Scientist: The target is a CpsB/CapC family capsule biosynthesis tyrosine phosphatase from Lactobacillus delbrueckii: MIFQLSCEGITPVIAHPERNAQIIAEPQRLYKFVDDGGLAQVTATSLVGAFGEQVQRTAKEFVKCGLVQVVASDAHTLKNRGFGKIVVLQ

The starting nanobody, numbered sequentially along its chain, is: QVQLVESGGGLVQAGASLRLSCAASGSIDDDNINVFGWYRQAPGKQRELVAAIDGKYDDANYADSVKGRFTISRDRAKNMVYLQMNSLKPEDTAVYYCNFQDFGYYDHYESWGQGTQVTVSS

The predicted pose of the binder on its target:
Amino acid sequence: MIFQLSCEGITPVIAHPERNAQIIAEPQRLYKFVDDGGLAQVTATSLVGAFGEQVQRTAKEFVKCGLVQVVASDAHTLKNRGFGKIVVLQ
Amino acid sequence: QVQLVESGGGLVQAGASLRLSCAASGSIDDDNINVFGWYRQAPGKQRELVAAIDGKYDDANYADSVKGRFTISRDRAKNMVYLQMNSLKPEDTAVYYCNFQDFGYYDHYESWGQGTQVTVSS
């Protein structure tokens, strides 16, 4: 699915995966998504603990592992940064 | 690096309002992820995040204990960060610290103010 969207010029973006319970429990979901060409957008204030320690640790780990391509408050602002067509997945 | 100076602390009665100010000086790299925050530490407790605001989009986040009562904001022209504290409670008594974090590509750095005392009497 991600590869097909990329061929159509559409980039899928997962918004704030560090706050997603399924991804926190099973980070491999994010690893595969990024490996397949998707983007991950982390909320900047997650990094300082605004959403609690678990979210903070998860956000820091995703950044450390090279899984985060965008740090922003809102994934929809990516259109203004030259990413072209995007689909935001929550 | 960024230096921070807090002001506006004091002694007030429960239910009162108080506005803390944080003057930031030095250069901020707008290409980096950066966050201003207010933290507080009451006697015998660990320092806790009260409110944070991201440096680029001004999205604000709050601790549950202060939601609806406190507002963090910025004045970008004056390089100031504010914490408006309404409906103050004795439980809000603490030293309040301004914080700045820069998540540079290679380096994370962090700056703290010296703190300002807020005391809320019943």
């Amino acid at each position: 699915m991600i590869f097909q969207l990329s061929c159509e010029g559409i980039t899928p973006v997962i918004a704030h995966p560090e706050r997603n319970a399924q991804i926190i429990a099973e980070p491999q979901r994010l690893y595969k998504f990024v490996d397949d060409g998707g983007l991950a957008q982390v909320t900047a204030t997650s990094l300082v603990g605004a959403f609690g320690e678990q979210v903070q640790r998860t956000a820091k780990e995703f950044v450390k592992c090279g899984l985060v391509q965008v740090v922003a408050s809102d994934a929809h602002t990516l259109k203004n940064r030259g990413f072209g067509k995007i689909v935001v997945l929550q | 690096q960024v230096q921070l100076v807090e002001s506006g602390g004091g002694l007030v009665q429960a239910g009162a309002s108080l506005r803390l100010s944080c003057a930031a000086s030095g250069s901020i790299d707008d290409d980096n992820i950066n966050v201003f925050g207010w933290y507080r530490q009451a006697p015998g407790k660990q320092r806790e995040l009260v409110a944070a605001i991201d440096g680029k989009y001004d999205d604000a986040n709050y601790a549950d204990s202060v939601k609806g009562r406190f507002t963090i904001s910025r004045d970008r022209a004056k390089n100031m960060v504010y914490l408006q504290m309404n409906s103050l409670k004795p439980e809000d008594t603490a030293v309040y610290y301004c914080n700045f974090q820069d998540f540079g590509y290679y380096d994370h750095y962090e700056s703290w103010g010296q703190g300002t005392q807020v005391t809320v009497s019943s």

Colleague: Every structure and outcome here is a computed prediction, with no measurement to confirm it.

Scientist: The first design changes the binder's Lys56 to Tyr in CDR2 and Tyr105 to Gln in CDR3. Neither old residue touches the target consistently. How does it compare with the start?

Colleague: It is predicted to bind better and becomes the parent sequence, the one we build on. Gln105 rests against target Lys64 and Gly66 at the end of a helix, and binder Tyr57 gains a hydrogen bond to target Thr77. Tyr56 makes no lasting contact. The flexible glutamine may fit better than a ring, though either replacement could contribute.

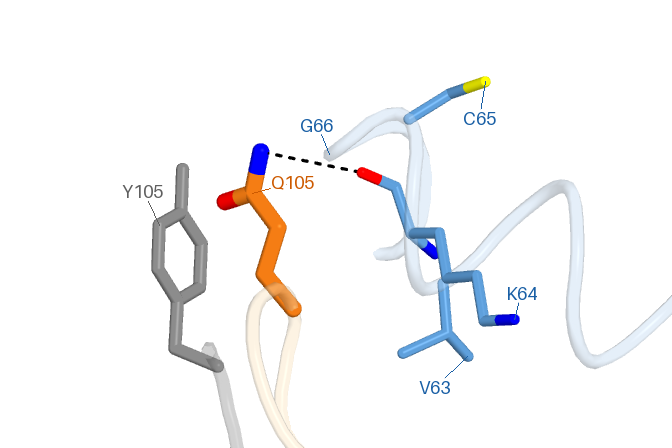
Tyr105 to Gln near target Lys64 and Gly66, with the old binder overlaid on the new pose, the old side chain gray, the new one orange and target residues blue. Here and below, any dashes link polar atoms that lie close in one sampled model; the text goes by what most predictions agree on, which may be fewer bonds.

Scientist: Binder Asn61, in CDR2, hydrogen-bonds to target Thr45 and lies against it, Ala50 and Phe51. Does Asn61 to Ser lose or gain affinity?

Colleague: It gains predicted affinity, so Ser61 is carried forward. Serine keeps the bond and contact with Thr45 but gives up Ala50 and Phe51. Perhaps the smaller side chain makes that bond with less crowding.

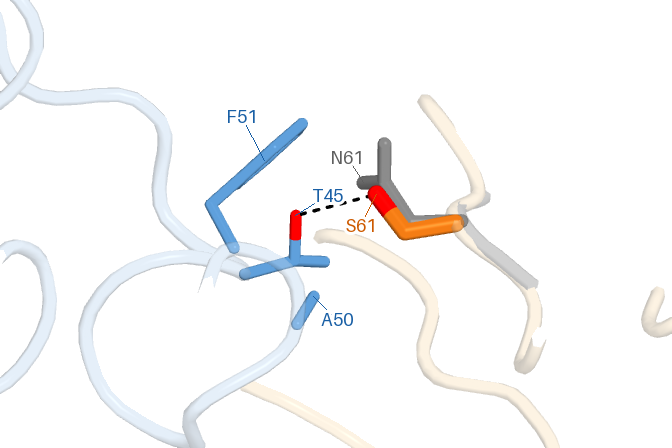
Asn61 to Ser beside target Thr45, Ala50 and Phe51.

Scientist: Binder Tyr56 now grazes target Val71, and Gln105 sits on target Lys64 and Gly66. True or false: Tyr56 to Lys with Gln105 to Tyr makes a weaker binder.

Colleague: True, it is predicted to be weaker, and both are discarded. Tyr105 finds no stable contact, while Lys56 puts a positive charge near target Arg81. Lost packing and charge repulsion are both plausible costs.

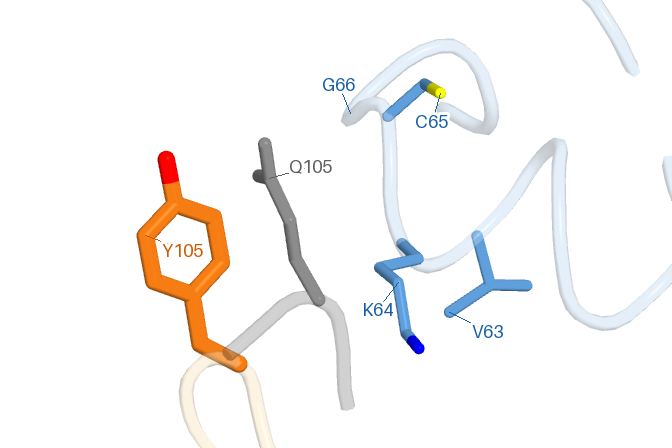
Gln105 to Tyr near target Val63, Lys64 and Gly66.

Scientist: In CDR1, binder Ile33 touches target Ala44 and Leu47. Suppose we combine Ile33 to Pro with Gln105 to Arg, at the Lys64 and Gly66 contact. Is that an upgrade?

Colleague: No, a large predicted downgrade, so the parent sequence stays. Pro33 touches target Leu47 and Val71, leaving Ala44. Arg105 keeps glutamine's contacts and adds a hydrogen bond to the Lys64 backbone. Proline may distort CDR1, or arginine's charge may sit poorly beside a lysine.

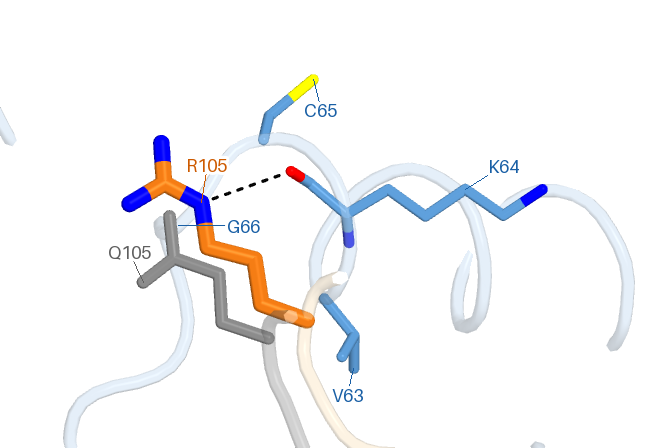
Gln105 to Arg near target Lys64 and Gly66.

Scientist: Binder Ile33 meets target Ala44 and Leu47, and its CDR1 neighbor Val35 meets Ala44 and Val48. Would Ile33 to Met with Val35 to Met strengthen the grip?

Colleague: No, the predicted grip is far weaker, and neither is kept. The complex has no reliable pose, so I can't describe new contacts. One guess is that long, flexible methionines fit this helix less well than compact, branched side chains.

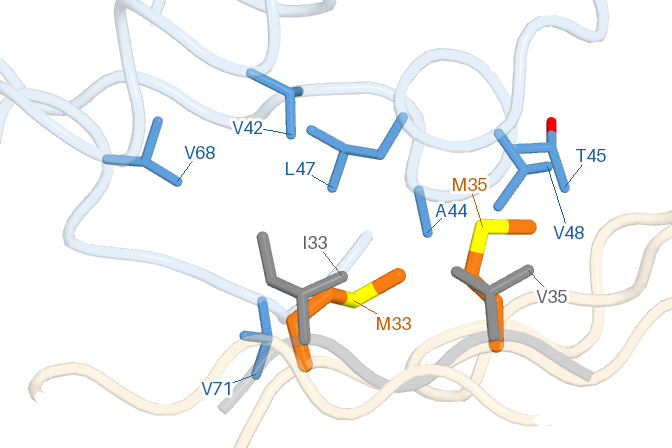
Ile33 to Met and Val35 to Met, overlaid on the earlier pose near target Ala44, Leu47 and Val48.

Scientist: Take Gln105 to Val alone, again where the binder meets target Lys64 and Gly66. How does it compare with the parent sequence?

Colleague: It is predicted to bind worse, so glutamine stays. Valine only brushes target Val63 and Lys64 and loses Gly66. It probably lacks the reach to lie along the helix end.

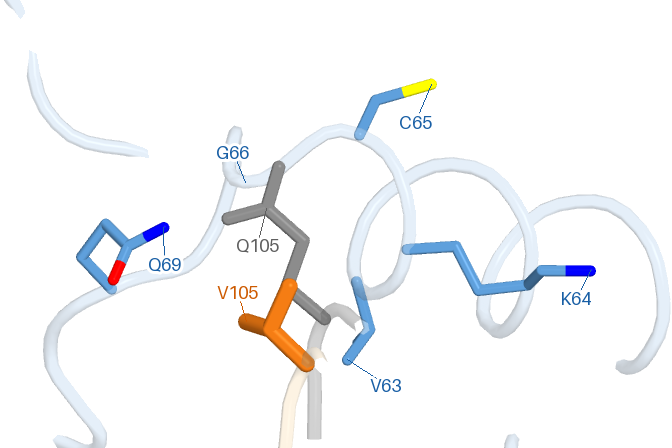
Gln105 to Val near target Val63, Lys64 and Gly66.

Scientist: Binder Ser61 bonds to target Thr45, and Phe103 in CDR3 covers target Leu47 and Val48. With Ser61 to Asn and Phe103 to Ile, is affinity lost or gained?

Colleague: Predicted affinity falls sharply, and both are dropped. Asn61 keeps the Thr45 bond and regains Ala50 and Phe51, but we have already seen it trail serine. Ile103 touches only Leu47, so the smaller side chain may add to the loss by covering less of that hydrophobic patch.

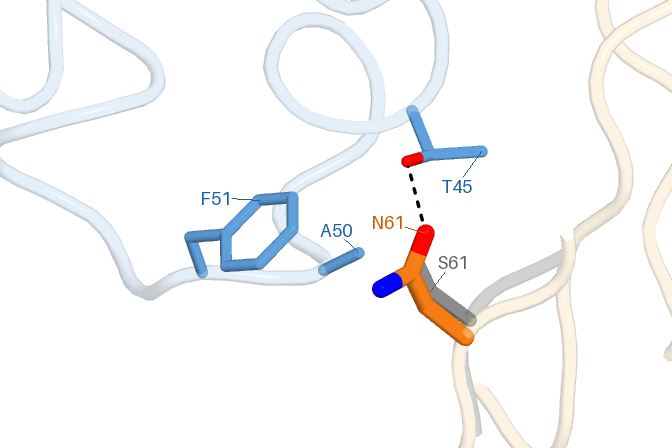
Ser61 to Asn beside target Thr45, Ala50 and Phe51.

Scientist: In CDR2, binder Tyr57 lies against target Ala72 and Ser73 and hydrogen-bonds to the Ser73 backbone, while Ser61 holds Thr45. True or false: Tyr57 to Leu with Ser61 to Gly weakens binding.

Colleague: True, by prediction, so the parent sequence stands. Leu57 merely skims target Gln41 and Thr43, and Gly61 skims Ala50 and Phe51. The pose moves, and although binder Asp59 gains a salt bridge to target Arg19, several contacts with the Ala44 to Leu47 stretch disappear. Removing both hydroxyls may let CDR2 slide.

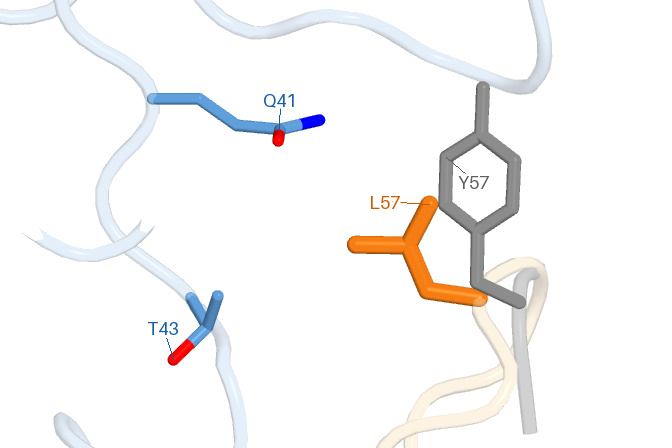
Tyr57 to Leu near target Gln41 and Thr43, with the old binder overlaid on the new pose.

Scientist: Binder Asp54, also in CDR2, touches target Ala44. Suppose we pair Asp54 to Glu with Tyr57 to Phe, at the Ala72 and Ser73 contact. An upgrade?

Colleague: No, a steep predicted downgrade, and neither is adopted. The binder repositions, with Glu54 on target Val71 and Phe57 against Val70, Arg81 and Phe83. Binder Ile33 and Ala52 lose their contacts on the Ala44 helix. The longer acid or the missing hydroxyl could be responsible.

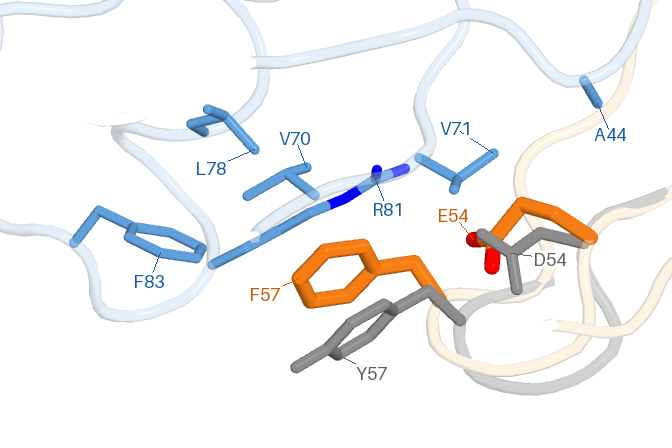
Asp54 to Glu and Tyr57 to Phe near target Ala44, Val70, Val71, Arg81 and Phe83, with the old binder overlaid on the new pose.

Scientist: Binder Gly104, in CDR3, is in faint contact with target Val63. Would Gly104 to Leu strengthen the grip when combined with Tyr57 to Phe beside target Ser73?

Colleague: No, the predicted grip is much weaker, so both are set aside. Phe57 lies on target Val71, Ala72 and Ser73 without the hydrogen bond, and Leu104 still only grazes Val63. The lost bond may matter, or branched leucine may constrain CDR3.

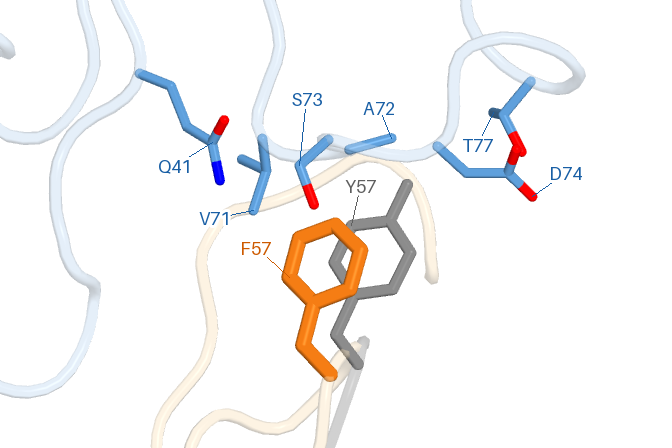
Tyr57 to Phe beside target Val71, Ala72 and Ser73.

Scientist: Binder Asp59, in CDR2, just brushes target Thr45, and Phe103 covers Leu47 and Val48. How does Asp59 to Ala with Phe103 to Gln compare?

Colleague: It is predicted to bind far worse, with no dependable pose, and is discarded. A polar amide seems a poor partner for leucine and valine, but losing Asp59 could also contribute.

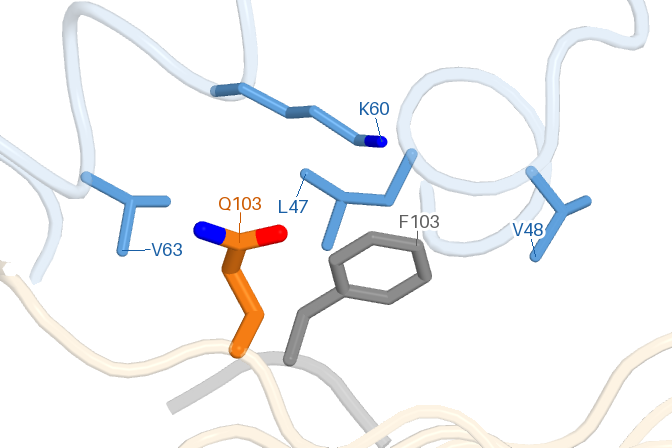
Phe103 to Gln near target Leu47 and Val48.

Scientist: What about the binder's Gln105 to Tyr by itself, at target Lys64 and Gly66? Is affinity lost or gained?

Colleague: A great deal of predicted affinity is lost, so Gln105 remains. Tyrosine touches Gly66 but not Lys64, suggesting the rigid ring fits this spot poorly. It also suggests that glutamine contributed to the first design's gain.

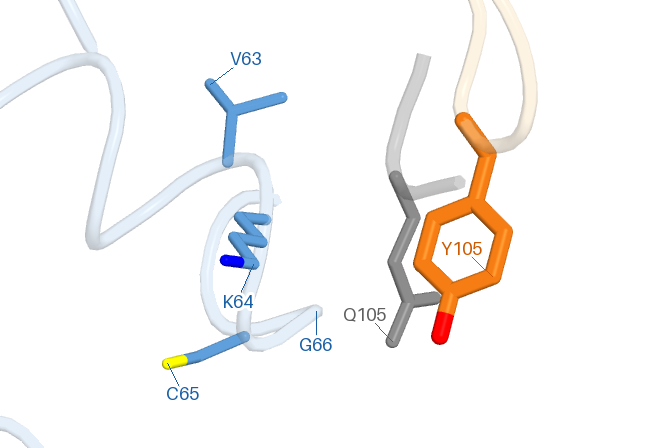
Gln105 to Tyr near target Lys64, Cys65 and Gly66.

Scientist: True or false: Ser61 to Asn, at target Thr45, together with Gln105 to Gly, at target Lys64 and Gly66, makes a weaker binder.

Colleague: True, much weaker in the prediction, and the parent sequence is unchanged. Asn61 again keeps Thr45 and reaches Ala50 and Phe51, while Gly105 has no lasting contact. Both may cost something, since serine is already preferred at 61 and glycine has no side chain to offer the helix end.

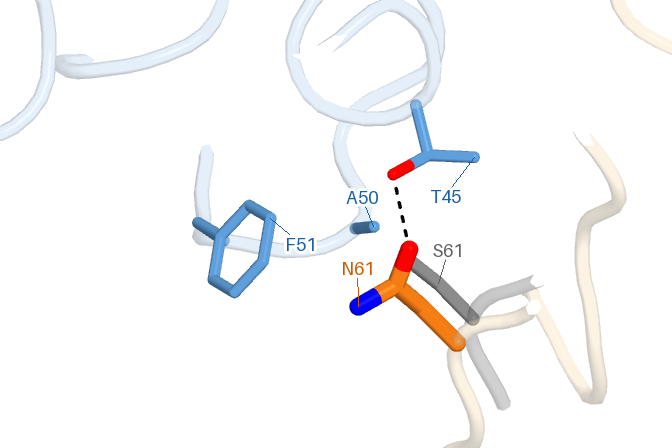
Ser61 to Asn beside target Thr45, Ala50 and Phe51.

Scientist: Binder Ile33 touches target Ala44 and Leu47, and Gly104 grazes target Val63. Suppose we make Ile33 to Tyr and Gly104 to Met. Is that an upgrade?

Colleague: Yes, a predicted upgrade, and it becomes the parent sequence. Tyr33 keeps Ala44 and Leu47, extends to target Gln41, Val42, Val63, Val68, Gln69 and Val70, and hydrogen-bonds to the backbones of Val42 and Gln69. Binder Tyr56 also settles onto target Val70 and Ala72, while Met104 only grazes Val63. A ring filling a hydrophobic hollow, with its hydroxyl meeting backbone, is the likely explanation, though neither replacement is tested alone.

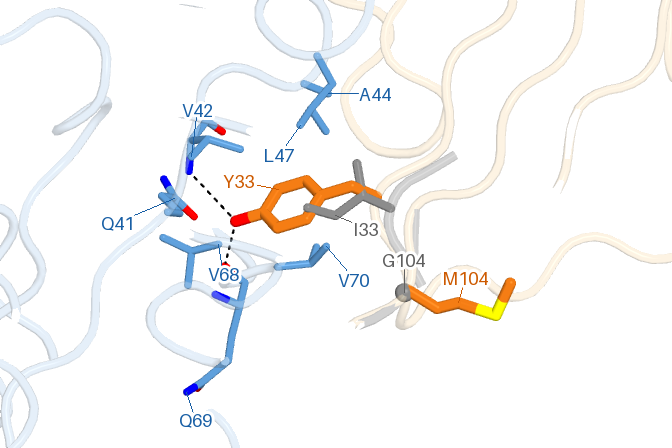
Ile33 to Tyr and Gly104 to Met, with target Val42, Ala44, Leu47, Val68, Gln69 and Val70.

Scientist: Binder Tyr57 now hydrogen-bonds to the backbone of target Val71, Ala72 and Ser73. Would Tyr57 to Ile strengthen the grip?

Colleague: No, predicted binding stays roughly where it is, and tyrosine is retained. Ile57 only brushes Ser73, so those bonds are gone, and binder Tyr56 loses target Val70. The bonds appear dispensable here, perhaps because Tyr33 now anchors the binder. That also cautions against blaming position 57 alone for the earlier paired losses.

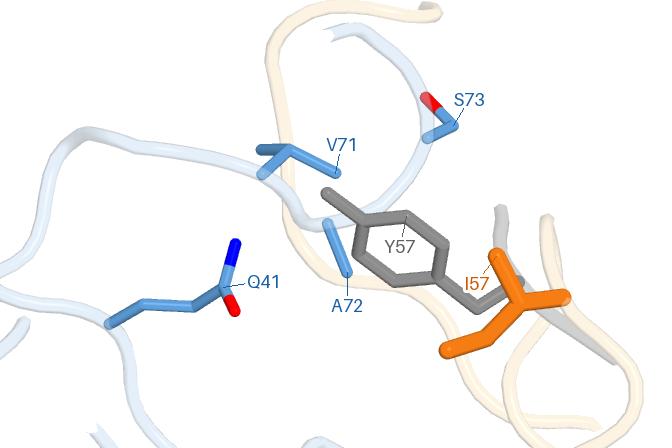
Tyr57 to Ile near target Val71, Ala72 and Ser73.

Scientist: Binder Asp102, in CDR3, has no consistent contact with the target. How does Asp102 to Ser compare with the parent sequence?

Colleague: It is predicted to bind far worse, so Asp102 stays. Serine makes no steady contact either, and binder Tyr57 loses its bond to target Ala72. That hardly explains so large a drop. The aspartate might help shape CDR3.

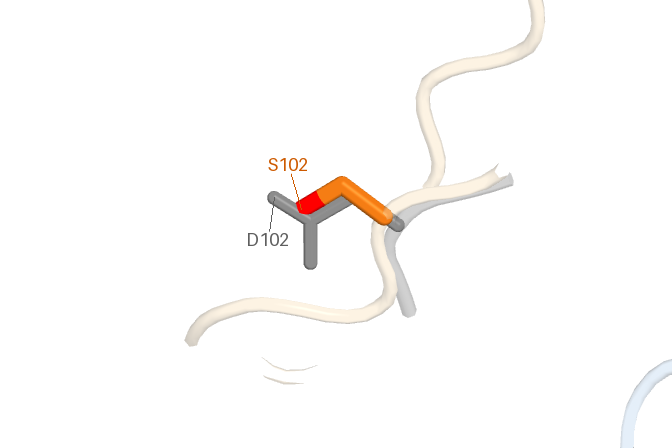
Asp102 to Ser, with no target residue close enough to draw.

Scientist: Neither Ala60 in the binder's CDR2 nor Glu110 in its CDR3 regularly touches the target. Does Ala60 to Pro with Glu110 to Gln lose or gain affinity?

Colleague: It loses heavily in predicted affinity and isn't carried forward. No convincing pose emerges, so contacts can't tell us which replacement matters.

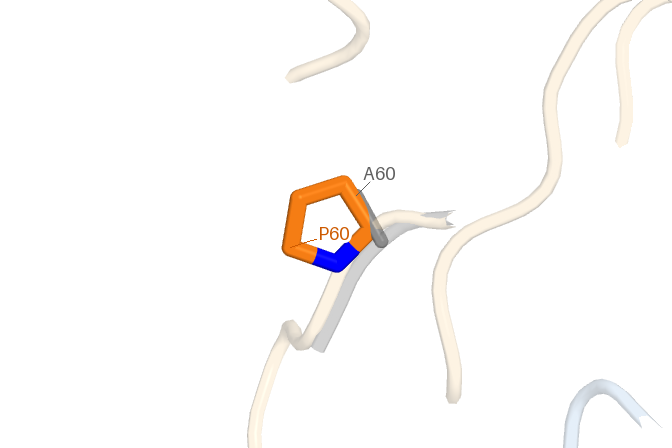
Ala60 to Pro, overlaid on the earlier pose, with no target residue close enough to draw.

Scientist: True or false: Glu110 to Gln alone, at that same noncontacting position, makes a weaker binder.

Colleague: True, it is predicted to be far weaker, again without a trustworthy placement, so Glu110 stays. This replacement is enough to account for the pair's loss. Glutamine has nearly the same shape, so the negative charge may matter, perhaps for the loop's conformation.

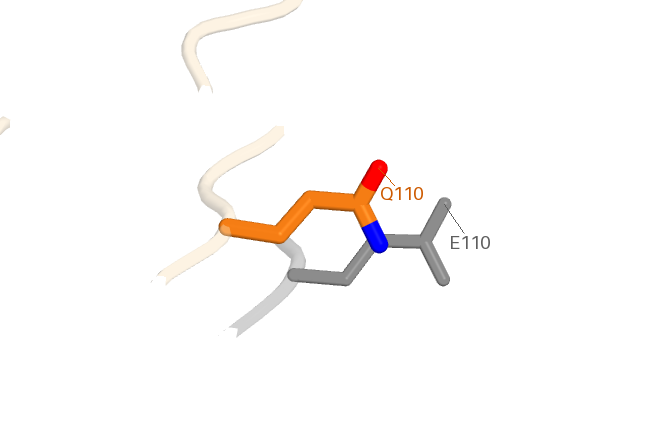
Glu110 to Gln, with no target residue close enough to draw.

Scientist: Suppose we make only Ala60 to Pro, where the binder's alanine has no steady contact. Would that be an upgrade?

Colleague: No, more of a wash in predicted binding, and Ala60 is kept. Proline also stays off the target, while binder Tyr57 trades its bond to target Ala72 for one to Gln41. The backbone here seems to tolerate proline.

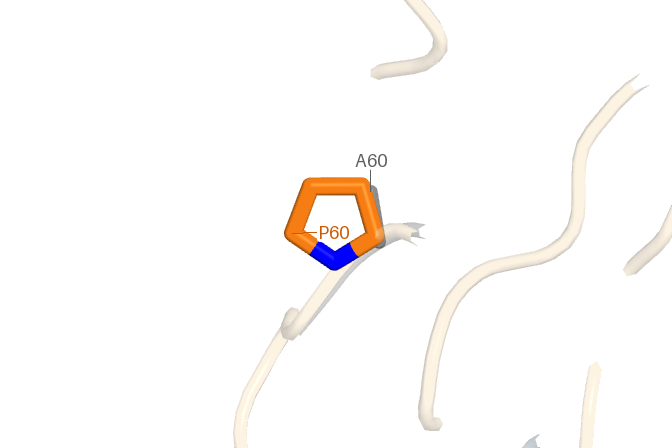
Ala60 to Pro, with no target residue close enough to draw.

Scientist: Which design is best overall?

Colleague: The one carrying Ile33 to Tyr, Lys56 to Tyr, Asn61 to Ser, Gly104 to Met and Tyr105 to Gln. It is predicted to bind far better than the start, with moderate confidence in its interface. Its sequence is: QVQLVESGGGLVQAGASLRLSCAASGSIDDDNYNVFGWYRQAPGKQRELVAAIDGYYDDASYADSVKGRFTISRDRAKNMVYLQMNSLKPEDTAVYYCNFQDFMQYDHYESWGQGTQVTVSS

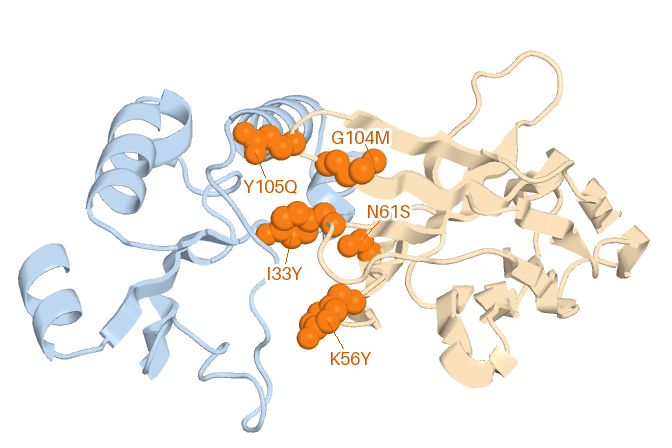
The final complex, with the target pale blue, the binder pale orange and side chains that differ from the start as orange spheres.

Scientist: What does this target want from a binder?

Colleague: The predictions favor hydrophobic cover for the target helix bearing Ala44, Leu47 and Val48, with well-placed hydrogen bonds alongside. On the binder, that means tyrosine at 33 reaching the backbone of target Val42 and Gln69, with compact Val35 and aromatic Phe103 on the helix, though all of these are varied only in pairs. Single replacements support small, polar Ser61 at target Thr45 and neutral, flexible Gln105 at target Lys64 and Gly66. Binder Tyr56 and Tyr57 line the target loop from Val70 to Ser73, although 57 accepts isoleucine in the final design.

The predictions argue against asparagine at 61, tyrosine or valine at 105, and neutralizing the binder's Asp102 or Glu110, even though neither steadily touches the target. Paired replacements also counsel caution with proline or methionine at 33, smaller or polar side chains at 103, and positive charges near target Arg81 or Lys64.